The binding site on the DUF2007 domain-containing protein from the Parcubacteria group posed a problem of mixed chemistry. Its helices displayed leucines, an isoleucine and a tyrosine among several acidic side chains and a lysine, so a binder had to cover greasy surface while accommodating charges of both signs. All structures and outcomes here were computed, and they remain plausible predictions that no experiment has checked.

Target sequence: MSENNKDLVFLKNFATYNEAELEQDLLEKYCIKSVIQKGDIASIVDFVGHIGEANLLVTQKDYQKAKEILEIK

Starting nanobody: QVQLVESGGGLVQAGGSLRLSCAASGFTGPIIRTRWYRQAPGKEREWVAAINLDSGRTYYADSVKGRFTISRDNAKNTVYLQMNSLKPEDTAVYYCNVIAPTRSGGPERYWGQGTQVTVSA

Residues are numbered sequentially along each chain. Initially, the nanobody's Trp47, Ala50 and Tyr59 gathered around the target's Leu22, while its Ile32 and Pro107 met the target's Tyr30. Each mutant was built from and compared with the parent sequence, meaning the best design up to that point.

## Mutant 1: Tyr59Gly/Arg109Leu

Tyr59Gly/Arg109Leu had a negative predicted effect. In the parent, Tyr59 of CDR2 lay against the target's Glu21 and Leu22, and Arg109 of CDR3 bonded to the target's Glu71 and Ile69 backbone. The mutant could not be placed reliably. Losing either the aromatic ring or the polar bonds may have been responsible.

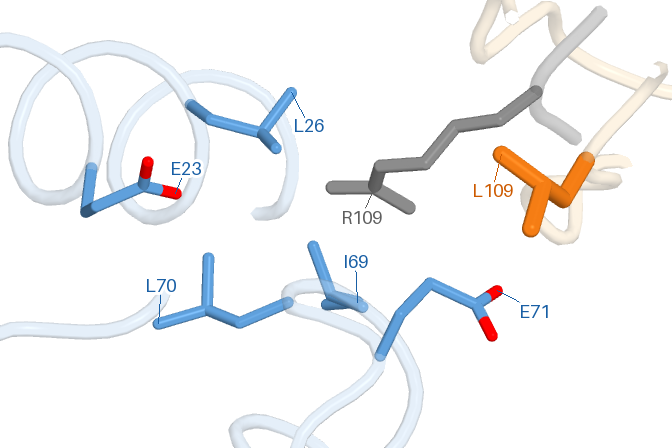
Arg109Leu near the target's Ile69 and Glu71, with the old side chain gray, the new one orange and target residues blue. Each close-up shows one of several predicted models, with close polar atoms joined by dashes; a bond that most other predictions lack is treated as absent in the text.

## Mutant 2: Ala50Val/Pro107Lys

With Ala50Val/Pro107Lys, the modelled interface deteriorated sharply. Ala50 in CDR2 had touched the target's Leu22, and Pro107 in CDR3 the target's Tyr30 and Ile69. No dependable binding geometry emerged. Valine may have crowded the first patch, or lysine's charge may have suited the second poorly.

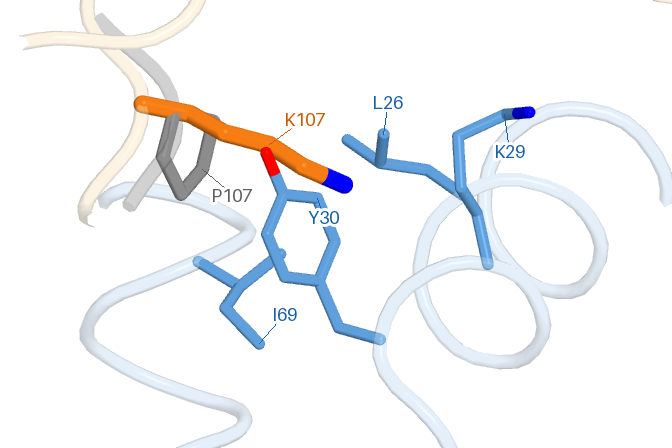
Pro107Lys, overlaid on the parent's pose, near the target's Tyr30 and Ile69.

## Mutant 3: Asn52Asp

Asn52Asp improved the modelled interface and entered the parent sequence. This CDR2 residue traded a hydrogen bond to the target's Asp25 for a salt bridge to its Lys29. Aspartate adds charge with almost no change of shape, and the new pairing apparently outweighed two losses: binder Arg33's bridge to target Glu23, and binder Tyr59's contact with target Glu21.

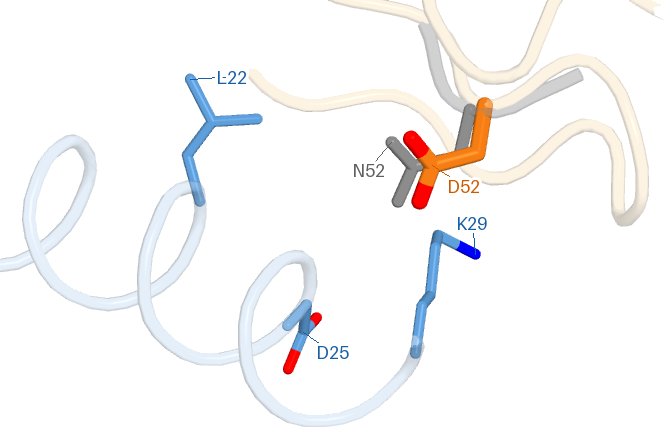
Asn52Asp with the target's Leu22, Asp25 and Lys29.

## Mutant 4: Asp52His/Tyr59His

The predicted effect of Asp52His/Tyr59His was strongly negative. Asp52 had paired with the target's Lys29, while Tyr59 had covered the target's Leu22 and hydrogen-bonded to its Asp25. The mutant's placement was uncertain, but histidine offers neither aspartate's negative charge nor tyrosine's reach, and either shortfall could have mattered.

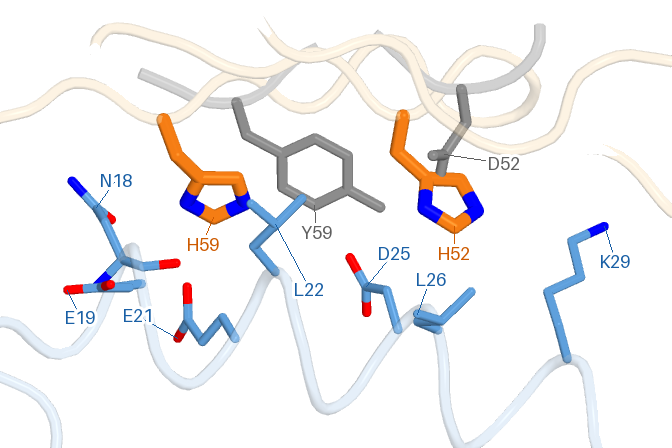
Asp52His/Tyr59His with the target's Leu22, Asp25 and Lys29.

## Mutant 5: Arg109Glu

The modelled interface deteriorated with Arg109Glu. The salt bridge to the target's Glu71 and the hydrogen bond to its Ile69 backbone gave way to contacts with its Ile72 and Lys73. Repulsion from Glu71 may have redirected the side chain, and the new contacts evidently did not compensate.

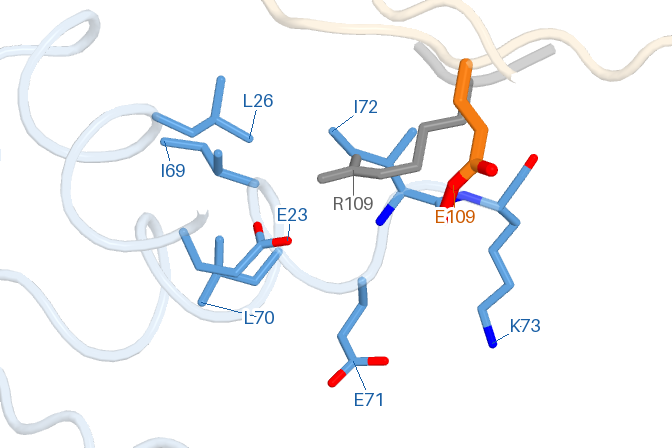
Arg109Glu beside the target's segment from Ile69 to Lys73.

## Mutant 6: Ile32Tyr/Gly106Met

Ile32Tyr/Gly106Met had a large negative predicted effect. Ile32 in CDR1 had rested on the target's Lys29, and Gly106 in CDR3 had only grazed the target's Tyr30. Both mutations added bulk, so crowding is plausible, although there was no trustworthy complex to show it.

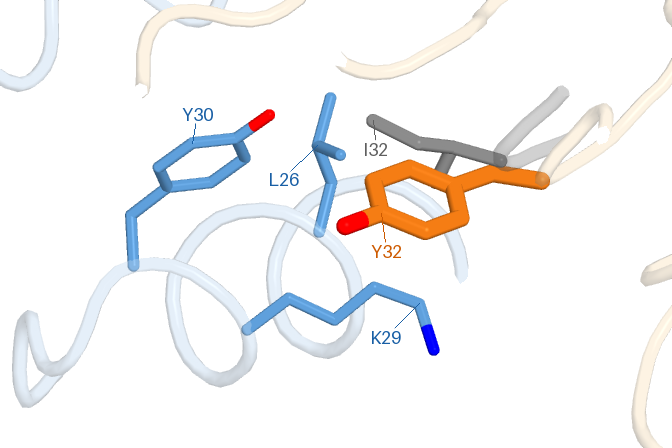
Ile32Tyr with the target's Leu26, Lys29 and Tyr30.

## Mutant 7: Asp54Tyr

Asp54Tyr alone made the modelled interface deteriorate severely. Asp54 in CDR2 had formed a salt bridge with the target's Lys29, and the mutant found no convincing way to dock. A large neutral ring was probably a poor substitute for a compact carboxylate beside that lysine.

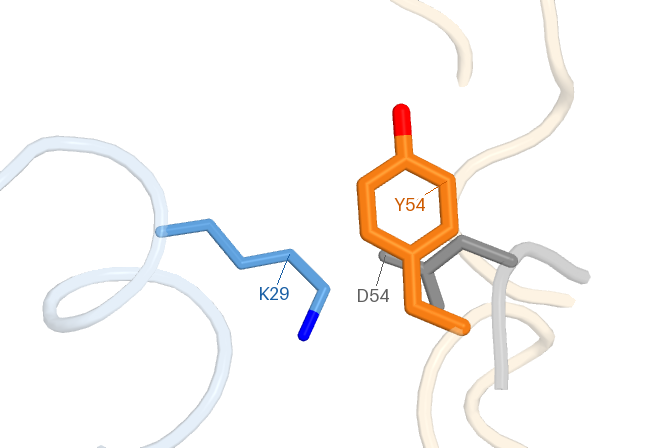
Asp54Tyr beside the target's Lys29.

## Mutant 8: Arg33Asn/Glu108Arg

The predicted effect of Arg33Asn/Glu108Arg was positive, and both mutations were carried forward. Arg33 in CDR1 had lain against the target's Leu22 and bonded to its backbone, whereas asparagine scarcely reached it. Position 108 in CDR3 made no lasting contact in either form.

The binder's Arg35 now met target Leu22 and its Tyr59 regained target Glu21, although its Arg57 lost a salt bridge to target Asp25. Shortening residue 33 may have let its neighbours settle more comfortably, but this mutant could not separate the two mutations.

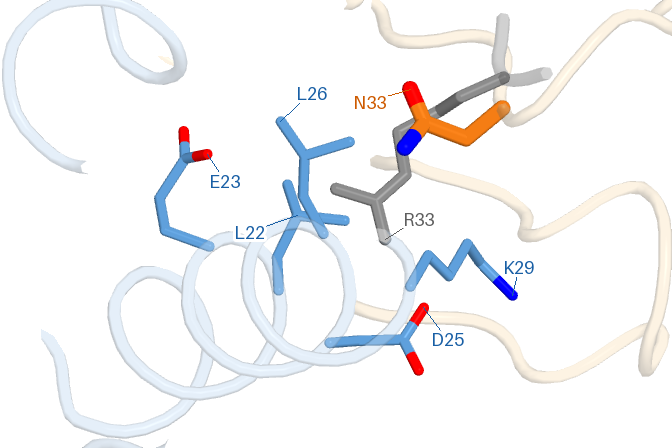
Arg33Asn with the target's Leu22, Glu23, Asp25 and Leu26.

## Mutant 9: Pro107Tyr

Pro107Tyr caused the modelled interface to deteriorate greatly. Proline had touched both Tyr30 and Ile69 of the target, but tyrosine kept only Tyr30, and the binder's Ile32 lost its own contact with that ring. The larger side chain seemed unable to sit where proline had.

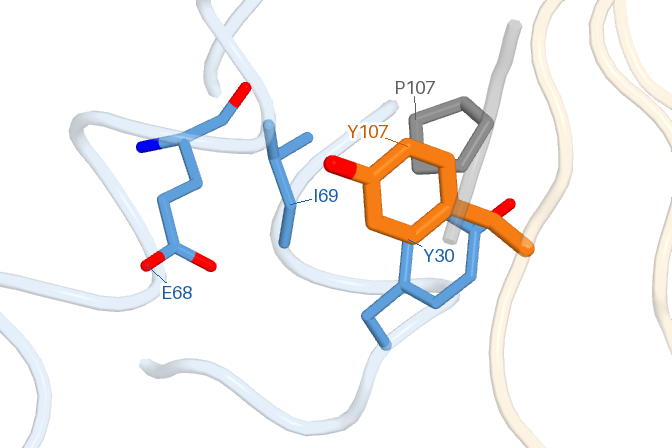
Pro107Tyr with the target's Tyr30, Glu68 and Ile69.

## Mutant 10: Ile99Leu/Pro107Met

For Ile99Leu/Pro107Met, the predicted effect was strongly negative. Residue 99 in CDR3 still contacted the target's Leu26, but methionine at 107 held the target's Tyr30 without its Ile69. That echoed Pro107Tyr, though a cost from Ile99Leu could not be excluded.

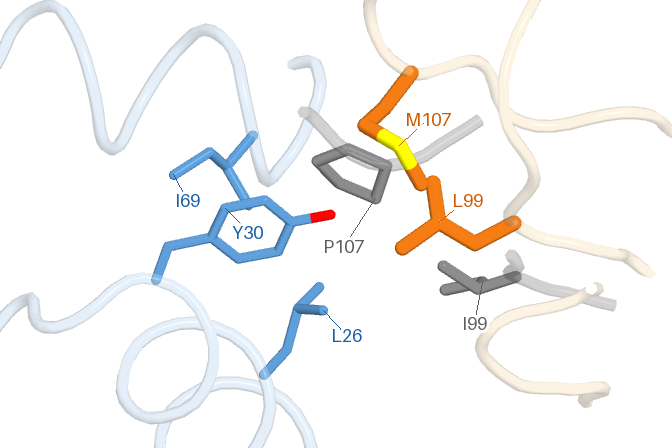
Ile99Leu/Pro107Met with the target's Leu26, Tyr30 and Ile69.

## Mutant 11: Arg35Lys/Asp52Glu

Arg35Lys/Asp52Glu had a negative predicted effect. Lysine in CDR1 preserved arginine's contacts with the target's Leu22 and Glu23. Glutamate at 52, however, lost the salt bridge to the target's Lys29 while staying near its like-charged Asp25. Both charges were conserved, which suggests that side-chain length and shape mattered too.

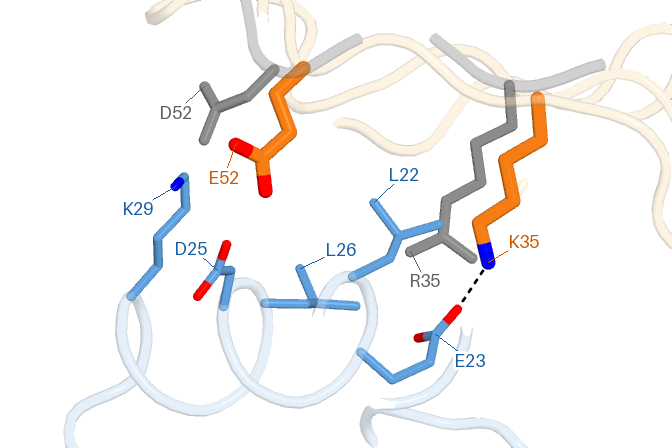
Arg35Lys/Asp52Glu with the target's Leu22, Glu23, Asp25 and Lys29.

## Mutant 12: Pro107Glu/Arg109Met

The modelled interface deteriorated steeply with Pro107Glu/Arg109Met, and no reliable complex was obtained. An acid replaced the proline that had rested on the target's Tyr30 and Ile69, while methionine could not reproduce arginine's salt bridge to the target's Glu71. Either change may have contributed.

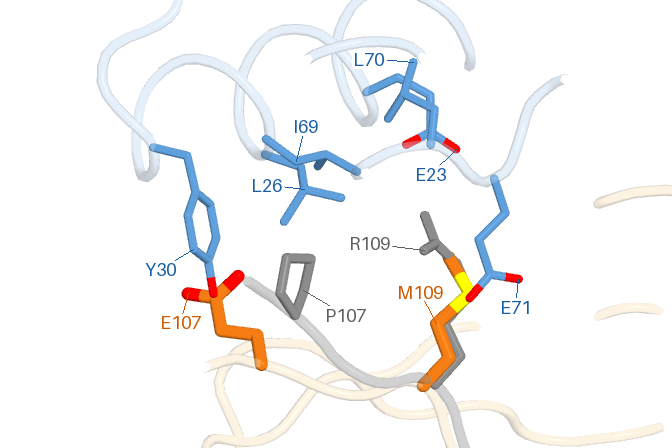
Pro107Glu/Arg109Met, overlaid on the parent's pose, near the target's Tyr30, Ile69 and Glu71.

## Mutant 13: Asp52Asn/Pro107Phe

Asp52Asn/Pro107Phe produced a large negative predicted effect. Asparagine gave up the bridge to the target's Lys29 and again hydrogen-bonded to its Asp25, reversing an earlier gain. Phenylalanine contacted the target's Lys29 and Tyr30 but left its Ile69, so both mutations probably carried a cost.

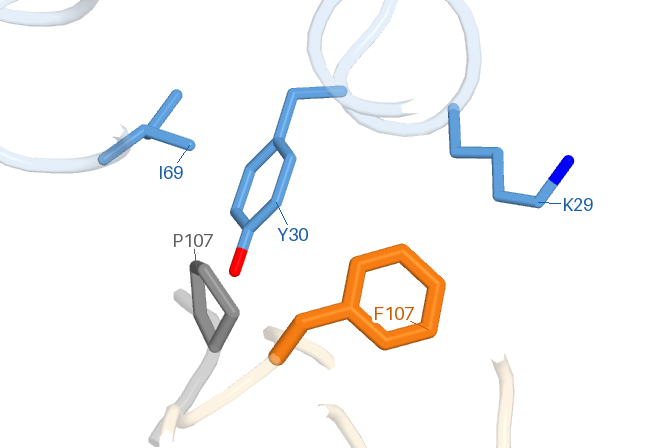
Pro107Phe with the target's Lys29, Tyr30 and Ile69.

## Mutant 14: Arg109Gln

The predicted effect of Arg109Gln was neutral, and the parent sequence was retained. Glutamine stayed against the target's Glu71 without the salt bridge or the bond to the target's Ile69 backbone, while binder Arg57 regained its bridge to target Asp25. A positive charge at 109 thus appeared dispensable.

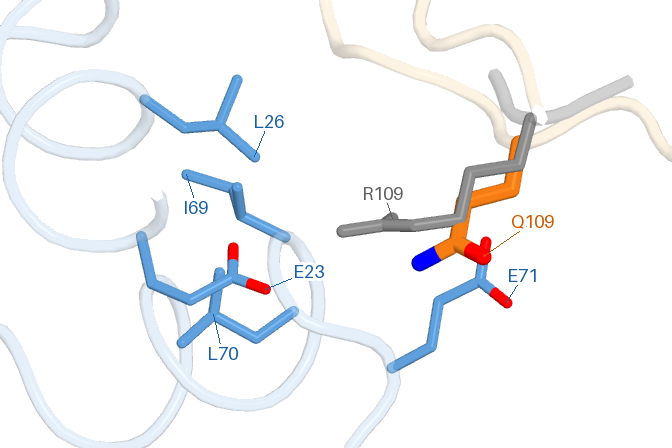
Arg109Gln with the target's Ile69, Leu70 and Glu71.

## Mutant 15: Arg108Glu

Arg108Glu left the modelled interface about as good as before, so Arg108 stayed. Neither side chain engaged the target persistently. Because this reversion undid half of mutant 8 at no evident cost, it pointed to Arg33Asn as the source of that improvement.

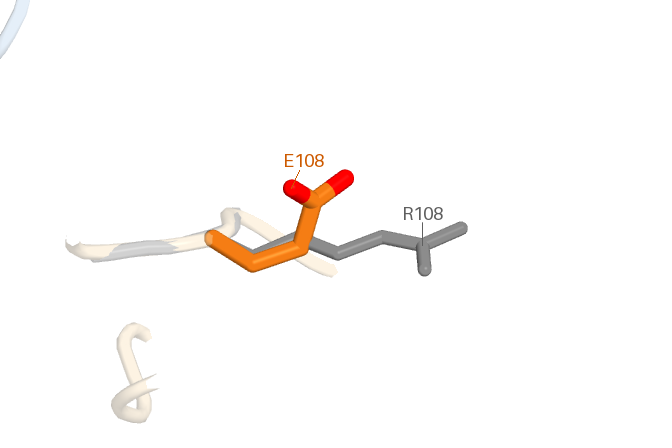
Arg108Glu, with no target residue near enough to be drawn.

## Mutant 16: Ile99Val/Arg109Gln

With Ile99Val/Arg109Gln, the modelled interface improved, giving a new parent sequence. Valine kept the contact with the target's Leu26. In place of arginine's bonds, Gln109 hydrogen-bonded to the target's Leu70 backbone and, through its own backbone, to the target's Glu71. The binder's Ile32, Arg57 and Tyr59 also gained contacts with the target's Leu26, Asp25 and Asn18, respectively.

Since Arg109Gln alone had been neutral, valine appeared to make the difference, at least alongside glutamine. Being one carbon smaller, it may have allowed a closer approach.

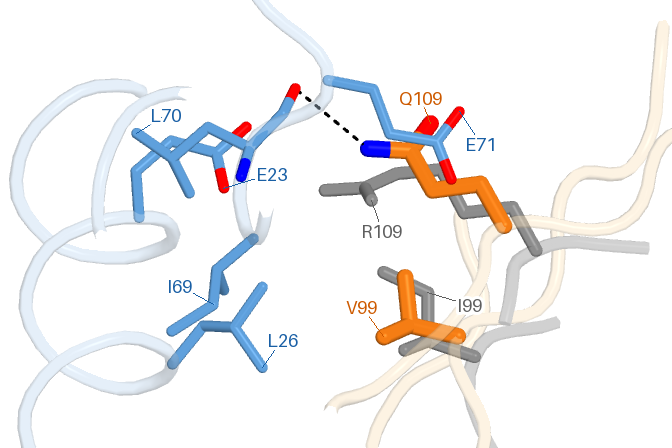
Ile99Val/Arg109Gln with the target's Leu26, Leu70 and Glu71.

## Mutant 17: Tyr59Leu

Tyr59Leu had an essentially neutral predicted effect and was not kept. Leucine maintained contact with the target's Asn18 and Leu22, but lost its Glu21 and the hydrogen bond to its Asp25. Hydrophobic coverage therefore seemed more important here than tyrosine's hydroxyl.

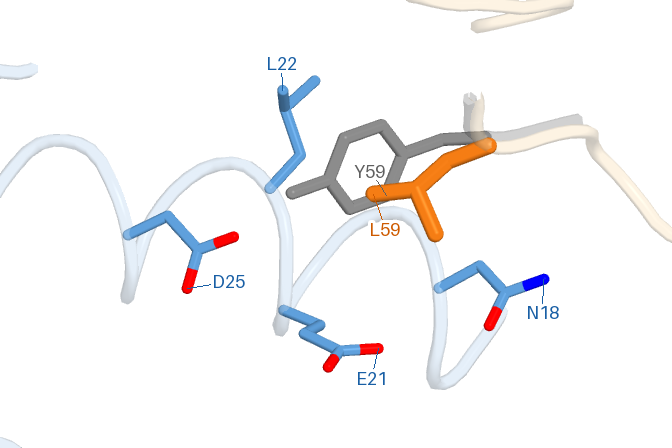
Tyr59Leu with the target's Asn18, Glu21, Leu22 and Asp25.

## Mutant 18: Pro107Leu

Pro107Leu made the modelled interface deteriorate. Leucine retained both Tyr30 and Ile69 of the target, which may explain why it cost less than tyrosine had. Yet the binder's Ile32, Tyr59 and Asp62 lost contacts with the target's Leu26, Asn18 and Thr16, respectively, suggesting that proline's compact, rigid ring helped seat the whole nanobody.

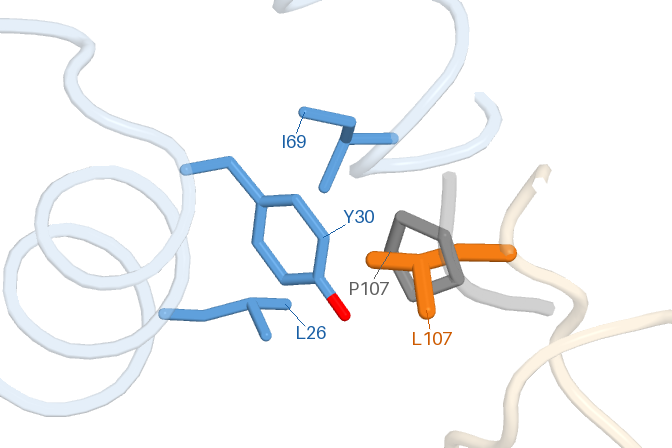
Pro107Leu with the target's Leu26, Tyr30 and Ile69.

## The final design

The best design was mutant 16, which carried Arg33Asn/Asn52Asp/Ile99Val/Glu108Arg/Arg109Gln. Its modelled interface was confidently predicted and had improved greatly over the start.

Final sequence: QVQLVESGGGLVQAGGSLRLSCAASGFTGPIINTRWYRQAPGKEREWVAAIDLDSGRTYYADSVKGRFTISRDNAKNTVYLQMNSLKPEDTAVYYCNVVAPTRSGGPRQYWGQGTQVTVSA

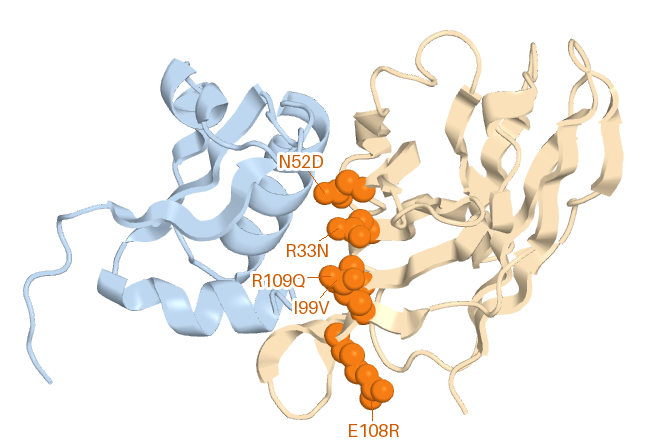
The final complex, with the target pale blue, the binder pale orange and side chains that differ from the start as orange spheres.

The predictions favored a binder that covered the target's hydrophobic residues without excess bulk: Trp47, Ala50 and tyrosine or leucine at 59 on the target's Leu22, Ile32 and Val99 on its Leu26, and Pro107 across its Tyr30 and Ile69. Around these, they favored aspartates at binder positions 52 and 54 facing target Lys29. The best design also set Arg35 against target Glu23 and Arg57 against target Glu21 and Asp25, while neutral amides served well at binder positions 33 and 109.

The predictions argued against replacing Pro107, putting a bulky neutral ring at 54, or placing an acid at 109 near the target's Glu71. Larger side chains at binder positions 32, 50, 52 and 106, and glycine at 59, also looked unfavorable, though less certainly, because each was tested only alongside another mutation.